The target is a bacterial DinB-like domain-containing protein.

Target sequence: MNEVERILDQLKRAFEGNAWHGPAVEEVLADVTAEQAAAKPIPDAHSIWELTLHIAAWESAGTRRLRGDRAQLTPEEDYPPVTDTSEAAWQETRNHLERTHEEFQQEISKLQDSQLDEPVLESMSSVYRTLHGIIQHDLYHAGQIAILKKAF

Starting binder: DDDDDDDFFDADDSDDEFIQAIKRLLDAFDAEGGKASPASKERIRAIAEAAYEYFQGFNDELSARLRRYIQ

Predicted structure:
């Protein structure tokens, strides 16, 4: 396996399952209802729904940066507001997250190992650090979601 | 270190925000002086137990505080 394939393996484990530590993003969300996702059991923390959108925003930012868009997220892009809290809207959020993850994997798969040490874009972190940073970010917020789920 | 990570990740205070949110939740609970409902007490206990498992070994001060609520 080349290094790009090893990075993809780690991303899939953090997101889909078989992470070395803790539940993956999809595993922690699998039994979350729209009501639970919208709730704020820790009032000053983001809800599960907000964290789900935030995870998607940063995988999308990864894809965008690999394509030449600096993706300097505004606060609203970073943590999109949740206004429709129906079960249908929650399912659409889940579908959006999965499509975003698939697109990110596809963009990573196009890389060659020689690109990994180069800045993702001018004056930014290397491609290597950007990709591993997003993998770490996925698991970090999956841990927060796991904590929030215990309130229910 | 001189790594410029601010332009590629969510604000590094995302962890600090979550920890601070937990601390404020515990502060509000303590301020109720034992008058919280049984449901509220159980919610605090469950959150504290989960956070303890998550932060133990990585944030000793927070972990020690969380232990007080697991009873």

Every structure and outcome here is a computed prediction, not a measurement.

Problem. Binder F9 rests on target G133, while D10 grazes target W58 and D78, and A46 grazes target K150. What do F9→V, D10→M and A46→T do?

Solution. The mutant is level by the score, so the parent stays. The binder shifts, and neither V9 nor M10 holds a steady contact, suggesting that these loop positions contribute little here.

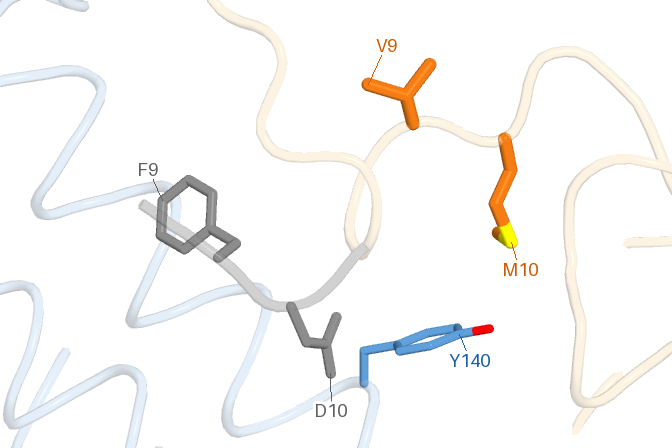
F9→V and D10→M with target Y140, old side chains gray, new ones orange and target residues blue. These views use one predicted model apiece and draw its polar contacts as dashes; some don't hold up in repeat predictions, and the text doesn't count them.

Problem. D15 hydrogen-bonds to target Y140, L25 touches target I42, and I47 lies against target I42 and A151. How do D15→E, L25→I and I47→T fare?

Solution. They are predicted to destabilize the complex greatly. E15 keeps only its backbone hydrogen bond, and T47 loses target I42. Polar threonine may suit this hydrophobic patch poorly.

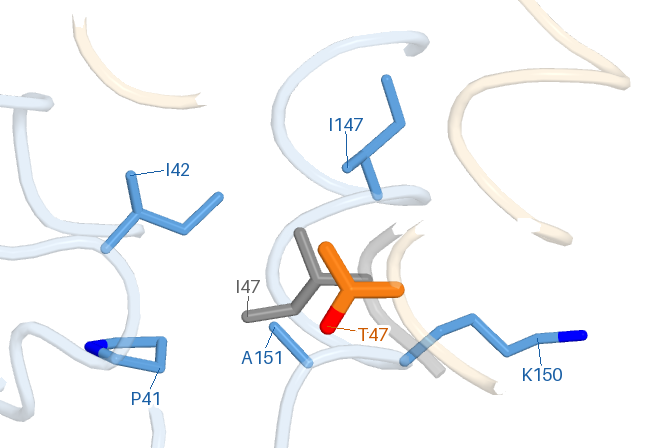
I47→T with target I42 and A151.

Problem. A21 sits against target D44 and A45. Y54 covers target G143 and I147 and hydrogen-bonds to the backbone of target Y140. What follows from A21→Y and Y54→N, with L25→I beside target I42?

Solution. The mutant is far inferior by the score and has no reliable placement. Crowding at 21 or losing the ring at 54 could be responsible.

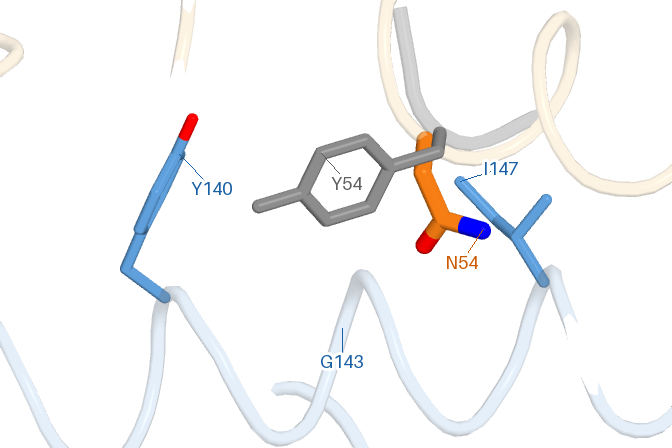
Y54→N with target Y140, G143 and I147.

Problem. In the binder's loop, D5 has no steady partner, F8 brushes target W58 and R65, and D10 brushes target W58 and D78. What about D5→E, F8→E and D10→G?

Solution. Predicted stability is essentially unchanged, and the parent remains. E8 forms a salt bridge with target R65, but exposed charge pairs often gain little over contact with water.

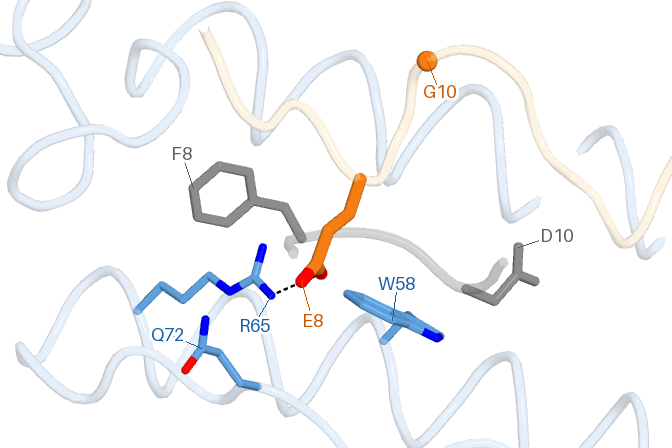
F8→E and D10→G with target W58 and R65.

Problem. The backbone of D7 hydrogen-bonds to target R65, F9 touches target G133, and R24 forms a salt bridge with target D44. Do D7→Y, F9→Y and R24→F help?

Solution. This mutant is inferior by the score. The binder shifts, Y7 lets go, and Y9 only skims the surface. F24 still touches target D44, but losing the charge pairing probably costs something.

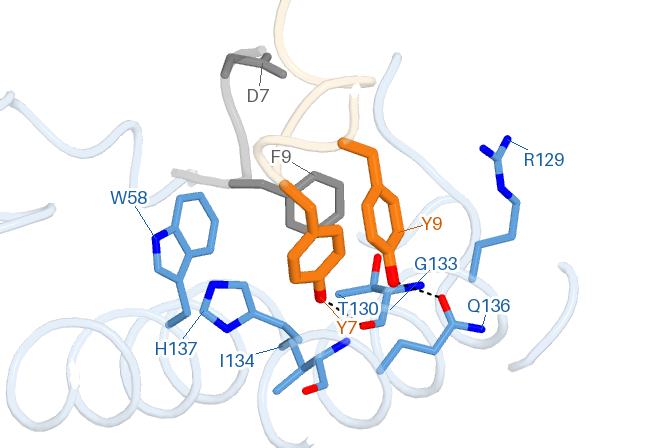
F9→Y and D7→Y with target G133, Q136 and H137.

Problem. D7 holds target R65, A21 meets target D44 and A45, and Y54 covers target G143 and I147. What happens with D7→K, A21→L and Y54→F?

Solution. Strong destabilization of the complex is predicted, with no dependable binding geometry. Both larger residues tried at 21 appear in such mutants, hinting at limited room, though lysine might also repel target R65.

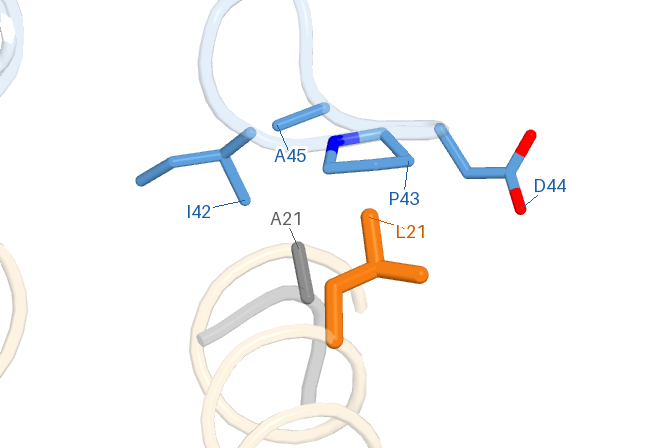
A21→L with target D44 and A45.

Problem. R43 touches target A151 and hydrogen-bonds to the backbone of target P41, while A51 and Y54 share target I147. How do R43→I, A51→L and Y54→I compare?

Solution. By the score they are far inferior, and the model cannot settle on a placement. Two branched side chains may crowd target I147 where an alanine and a flat ring fit.

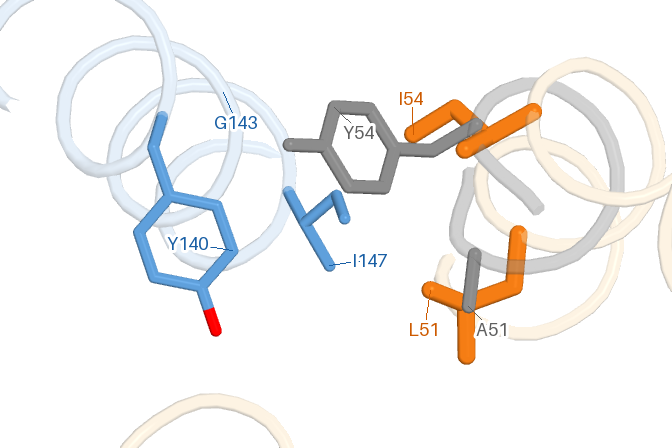
Y54→I and A51→L with target G143 and I147.

Problem. K23 has no steady target contact, and the hydroxyl of Y54 reaches the backbone of target Y140. What do K23→Y and Y54→F do?

Solution. They are predicted to stabilize the complex, and this mutant becomes the parent. F54 gives up the hydrogen bond but lies against target Y140 as well as G143 and I147. Better ring packing is plausible, although Y23, still without a partner, could act indirectly.

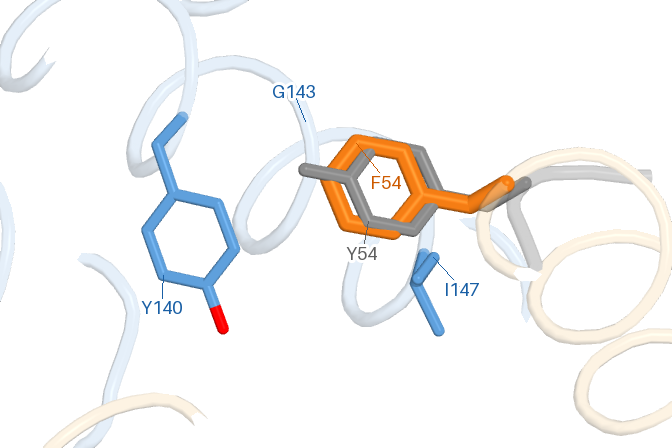
Y54→F with target Y140, G143 and I147.

Problem. E17 makes no steady contact, while A50 nestles against target I147 and K150. What comes of E17→K and A50→L?

Solution. The pair is inferior by the score. L50 additionally reaches target A146, but binder A51 loses target I147. The larger side chain may prop the helix away.

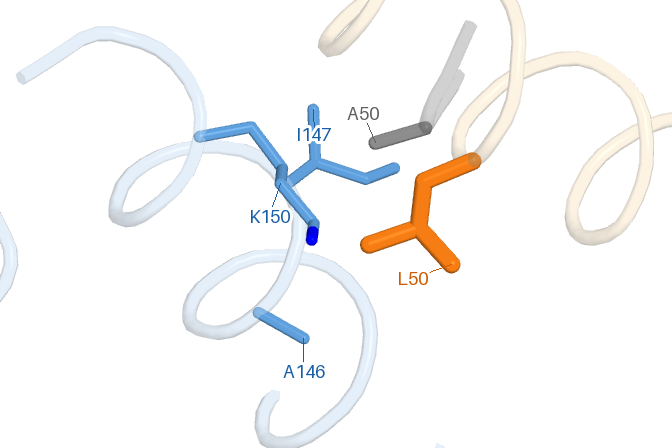
A50→L with target A146, I147 and K150.

Problem. F18 spans target I42, A45, Q144 and I147, and A46 touches target K150. How do F18→M and A46→V fare?

Solution. The complex is predicted to be greatly destabilized, despite new hydrogen bonds elsewhere. V46 keeps its contact, but M18 touches only target Q144 and L148. Flexible methionine probably fills this site less well than a broad ring.

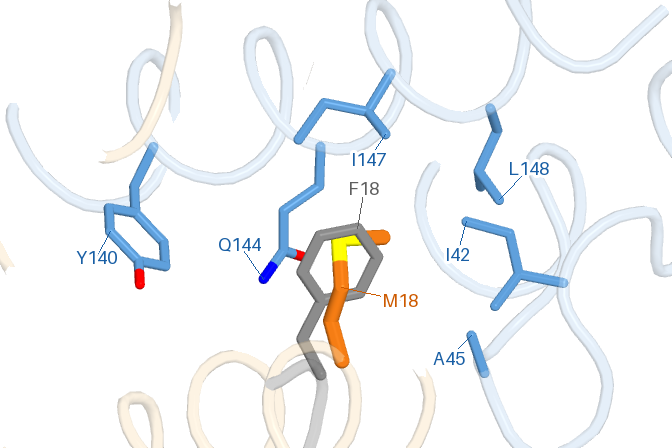
F18→M with target I42, A45, Q144, I147 and L148.

Problem. F8, L25 and R43 rest on target W58, I42 and A151, respectively. What about F8→Y, L25→K and R43→W?

Solution. The score marks this mutant as far inferior. W43 gains target P41 and I42, but Y8 and K25 make only glancing contacts. Trading a hydrophobic cover on target I42 for a charge may contribute.

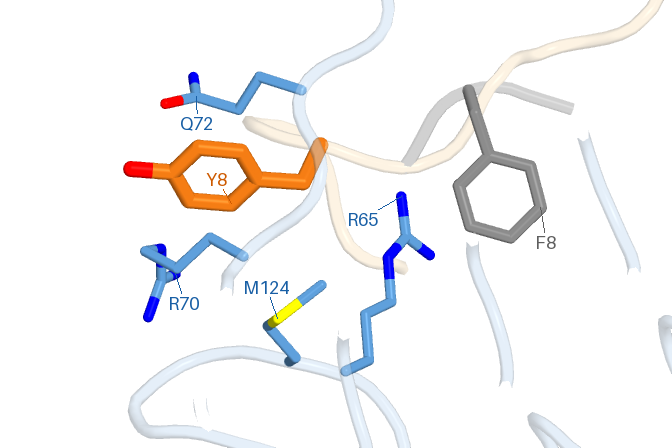
F8→Y with target R65 and Q72.

Problem. D6 has no steady partner, A46 touches target K150, and I47 touches target A151. Do D6→E, A46→D and I47→R help?

Solution. They are predicted to destabilize the complex severely, leaving its arrangement uncertain. Like threonine earlier, arginine at 47 may be too polar, and it brings a positive charge near target K150.

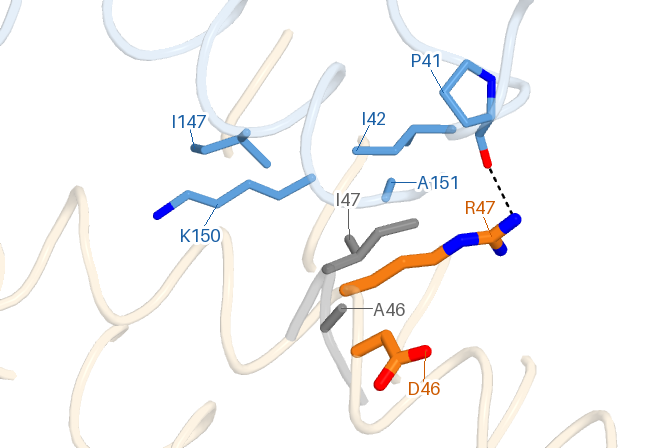
I47→R and A46→D with target K150 and A151.

Problem. F8 meets target W58, while F18 and F54 both press on target I147. What follows from F8→Y, F18→H and the reversal F54→Y?

Solution. The mutant is far inferior by the score, with no trustworthy placement. Tyrosine at 54 was tolerated at the start, so suspicion falls more on Y8 or the smaller, polar H18.

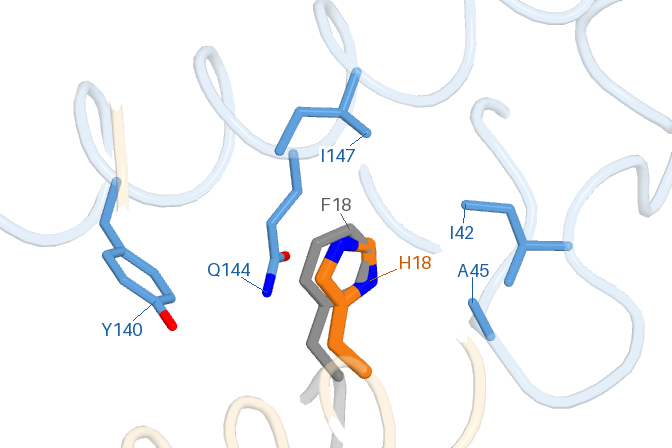
F18→H with target A45, Q144 and I147.

Problem. S14 now only brushes target Y79 and its surroundings, D15 hydrogen-bonds to target Y140, and F58 has no steady partner. What do S14→D, D15→H and F58→R do?

Solution. This mutant is superior by the score and becomes the parent. D14 hydrogen-bonds to target Y79 and lies against it, H15 preserves the hold on target Y140, and R58 grazes that tyrosine. Aspartate is a good acceptor for a tyrosine hydroxyl, which may explain some of the gain.

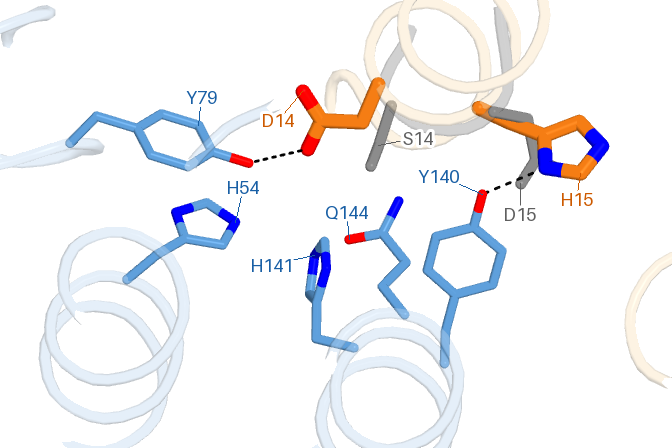
S14→D and D15→H with target Y79 and Y140.

Problem. A11 and D13 lack steady contacts, and L25 touches target I42. What comes of A11→L, D13→R and L25→Y?

Solution. Stabilization of the complex is predicted, and all three pass into the new parent. L11 reaches target Y140, Y25 keeps target I42, and R13 remains free. In the loop, F9 gains target I134 and D7 hydrogen-bonds to target Q72. Added hydrophobic burial probably helps, though no single mutation can be credited.

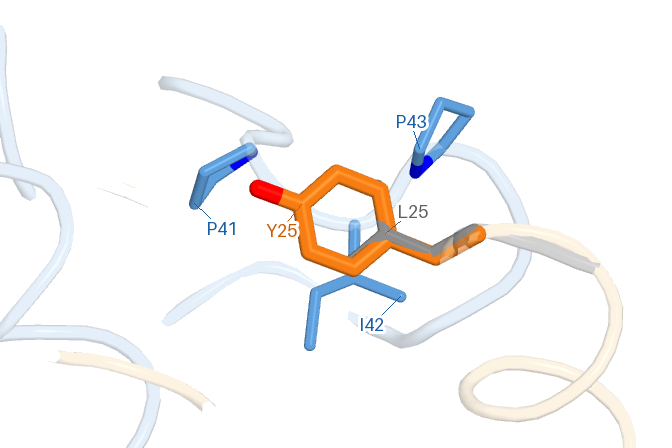
L25→Y with target P41, I42 and P43.

Problem. F9 now spans target W58, G133, I134 and H137, and Y25 covers target I42. How do F9→L and Y25→V fare?

Solution. They are predicted to destabilize the complex. V25 still touches target I42, but L9 retains only target W58. The ring at 9 may matter more now than when valine replaced it in a looser loop.

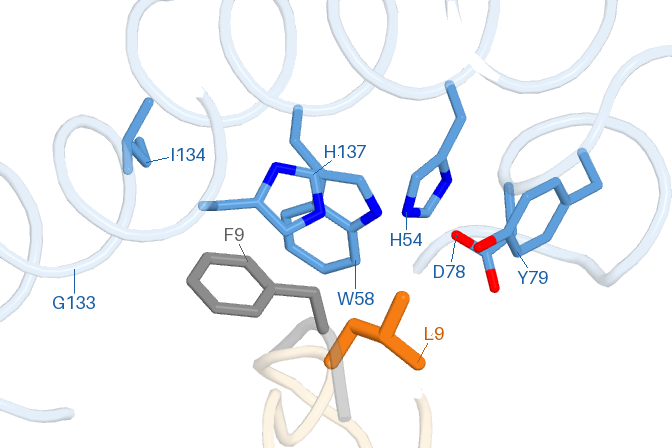
F9→L with target W58, G133, I134 and H137.

Problem. F8 now lies against target W58, R65, T130 and I134, while E17 remains unengaged. What about F8→E and E17→R?

Solution. The score shows no real difference, so the parent is kept. E8 retains target W58 and forms a salt bridge with target R65, perhaps offsetting the lost packing. R17 finds no partner.

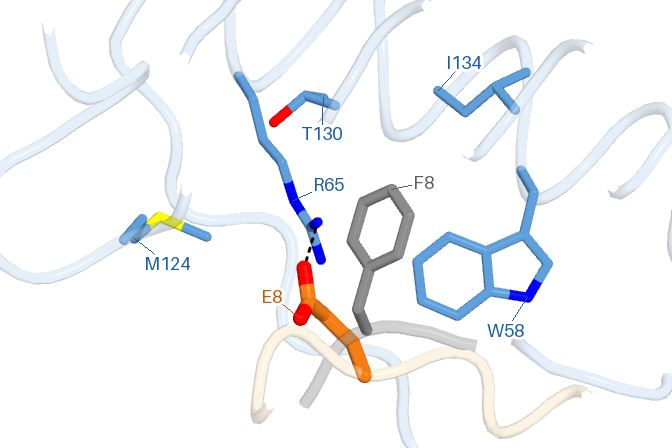
F8→E with target W58, R65, T130 and I134.

Problem. F9 sits among target W58, G133, I134 and H137, while I22 grazes target I42 and Y25 rests on it. What happens with F9→L, I22→V and Y25→S?

Solution. The mutant is inferior by the score. L9 has no steady contact, S25 barely reaches target I42, and binder D7 loses its hydrogen bonds to target R65 and Q72. Smaller side chains probably loosen both patches.

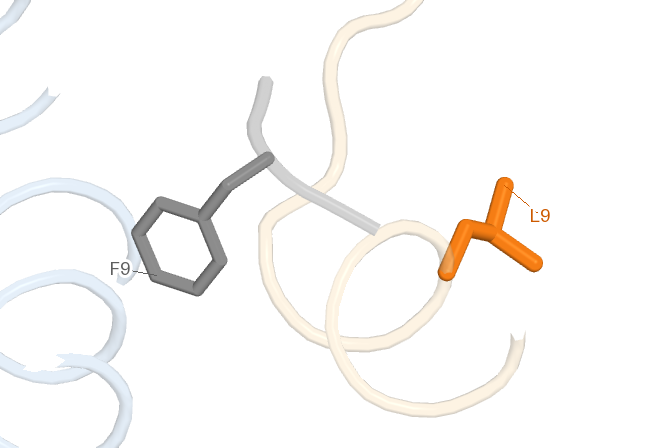
F9→L, with no target residue close enough to be drawn.

The best design carries A11→L, D13→R, S14→D, D15→H, K23→Y, L25→Y, Y54→F and F58→R. It is far superior to the start by the score, with a confidently predicted interface.

Final binder: DDDDDDDFFDLDRDHDEFIQAIYRYLDAFDAEGGKASPASKERIRAIAEAAYEFFQGRNDELSARLRRYIQ

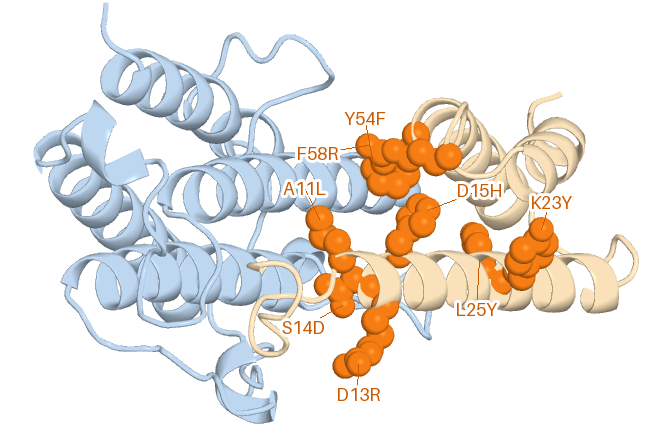
The whole final complex, with the target pale blue, the binder pale orange and changed side chains as orange spheres.

Since mutations always came in groups, the lessons for individual positions are inferences. The predictions favor a hydrophobic core around target I147, made by binder F18 and F54, with small alanines at 21, 50 and 51 and with I47 and Y25 covering target I42. They favor L11 and H15 against target Y140, and F9 between target W58 and H137.

The favored polar pairings are binder D14 with target Y79, binder R24 with target D44, and binder D7 with target R65 and Q72. Binder position 8 accepts either phenylalanine or glutamate beside target R65. The predictions discourage enlarging those alanines, giving up the rings at 18 and 54 or a well-seated F9, and placing polar side chains at 47 or lysine or serine at 25.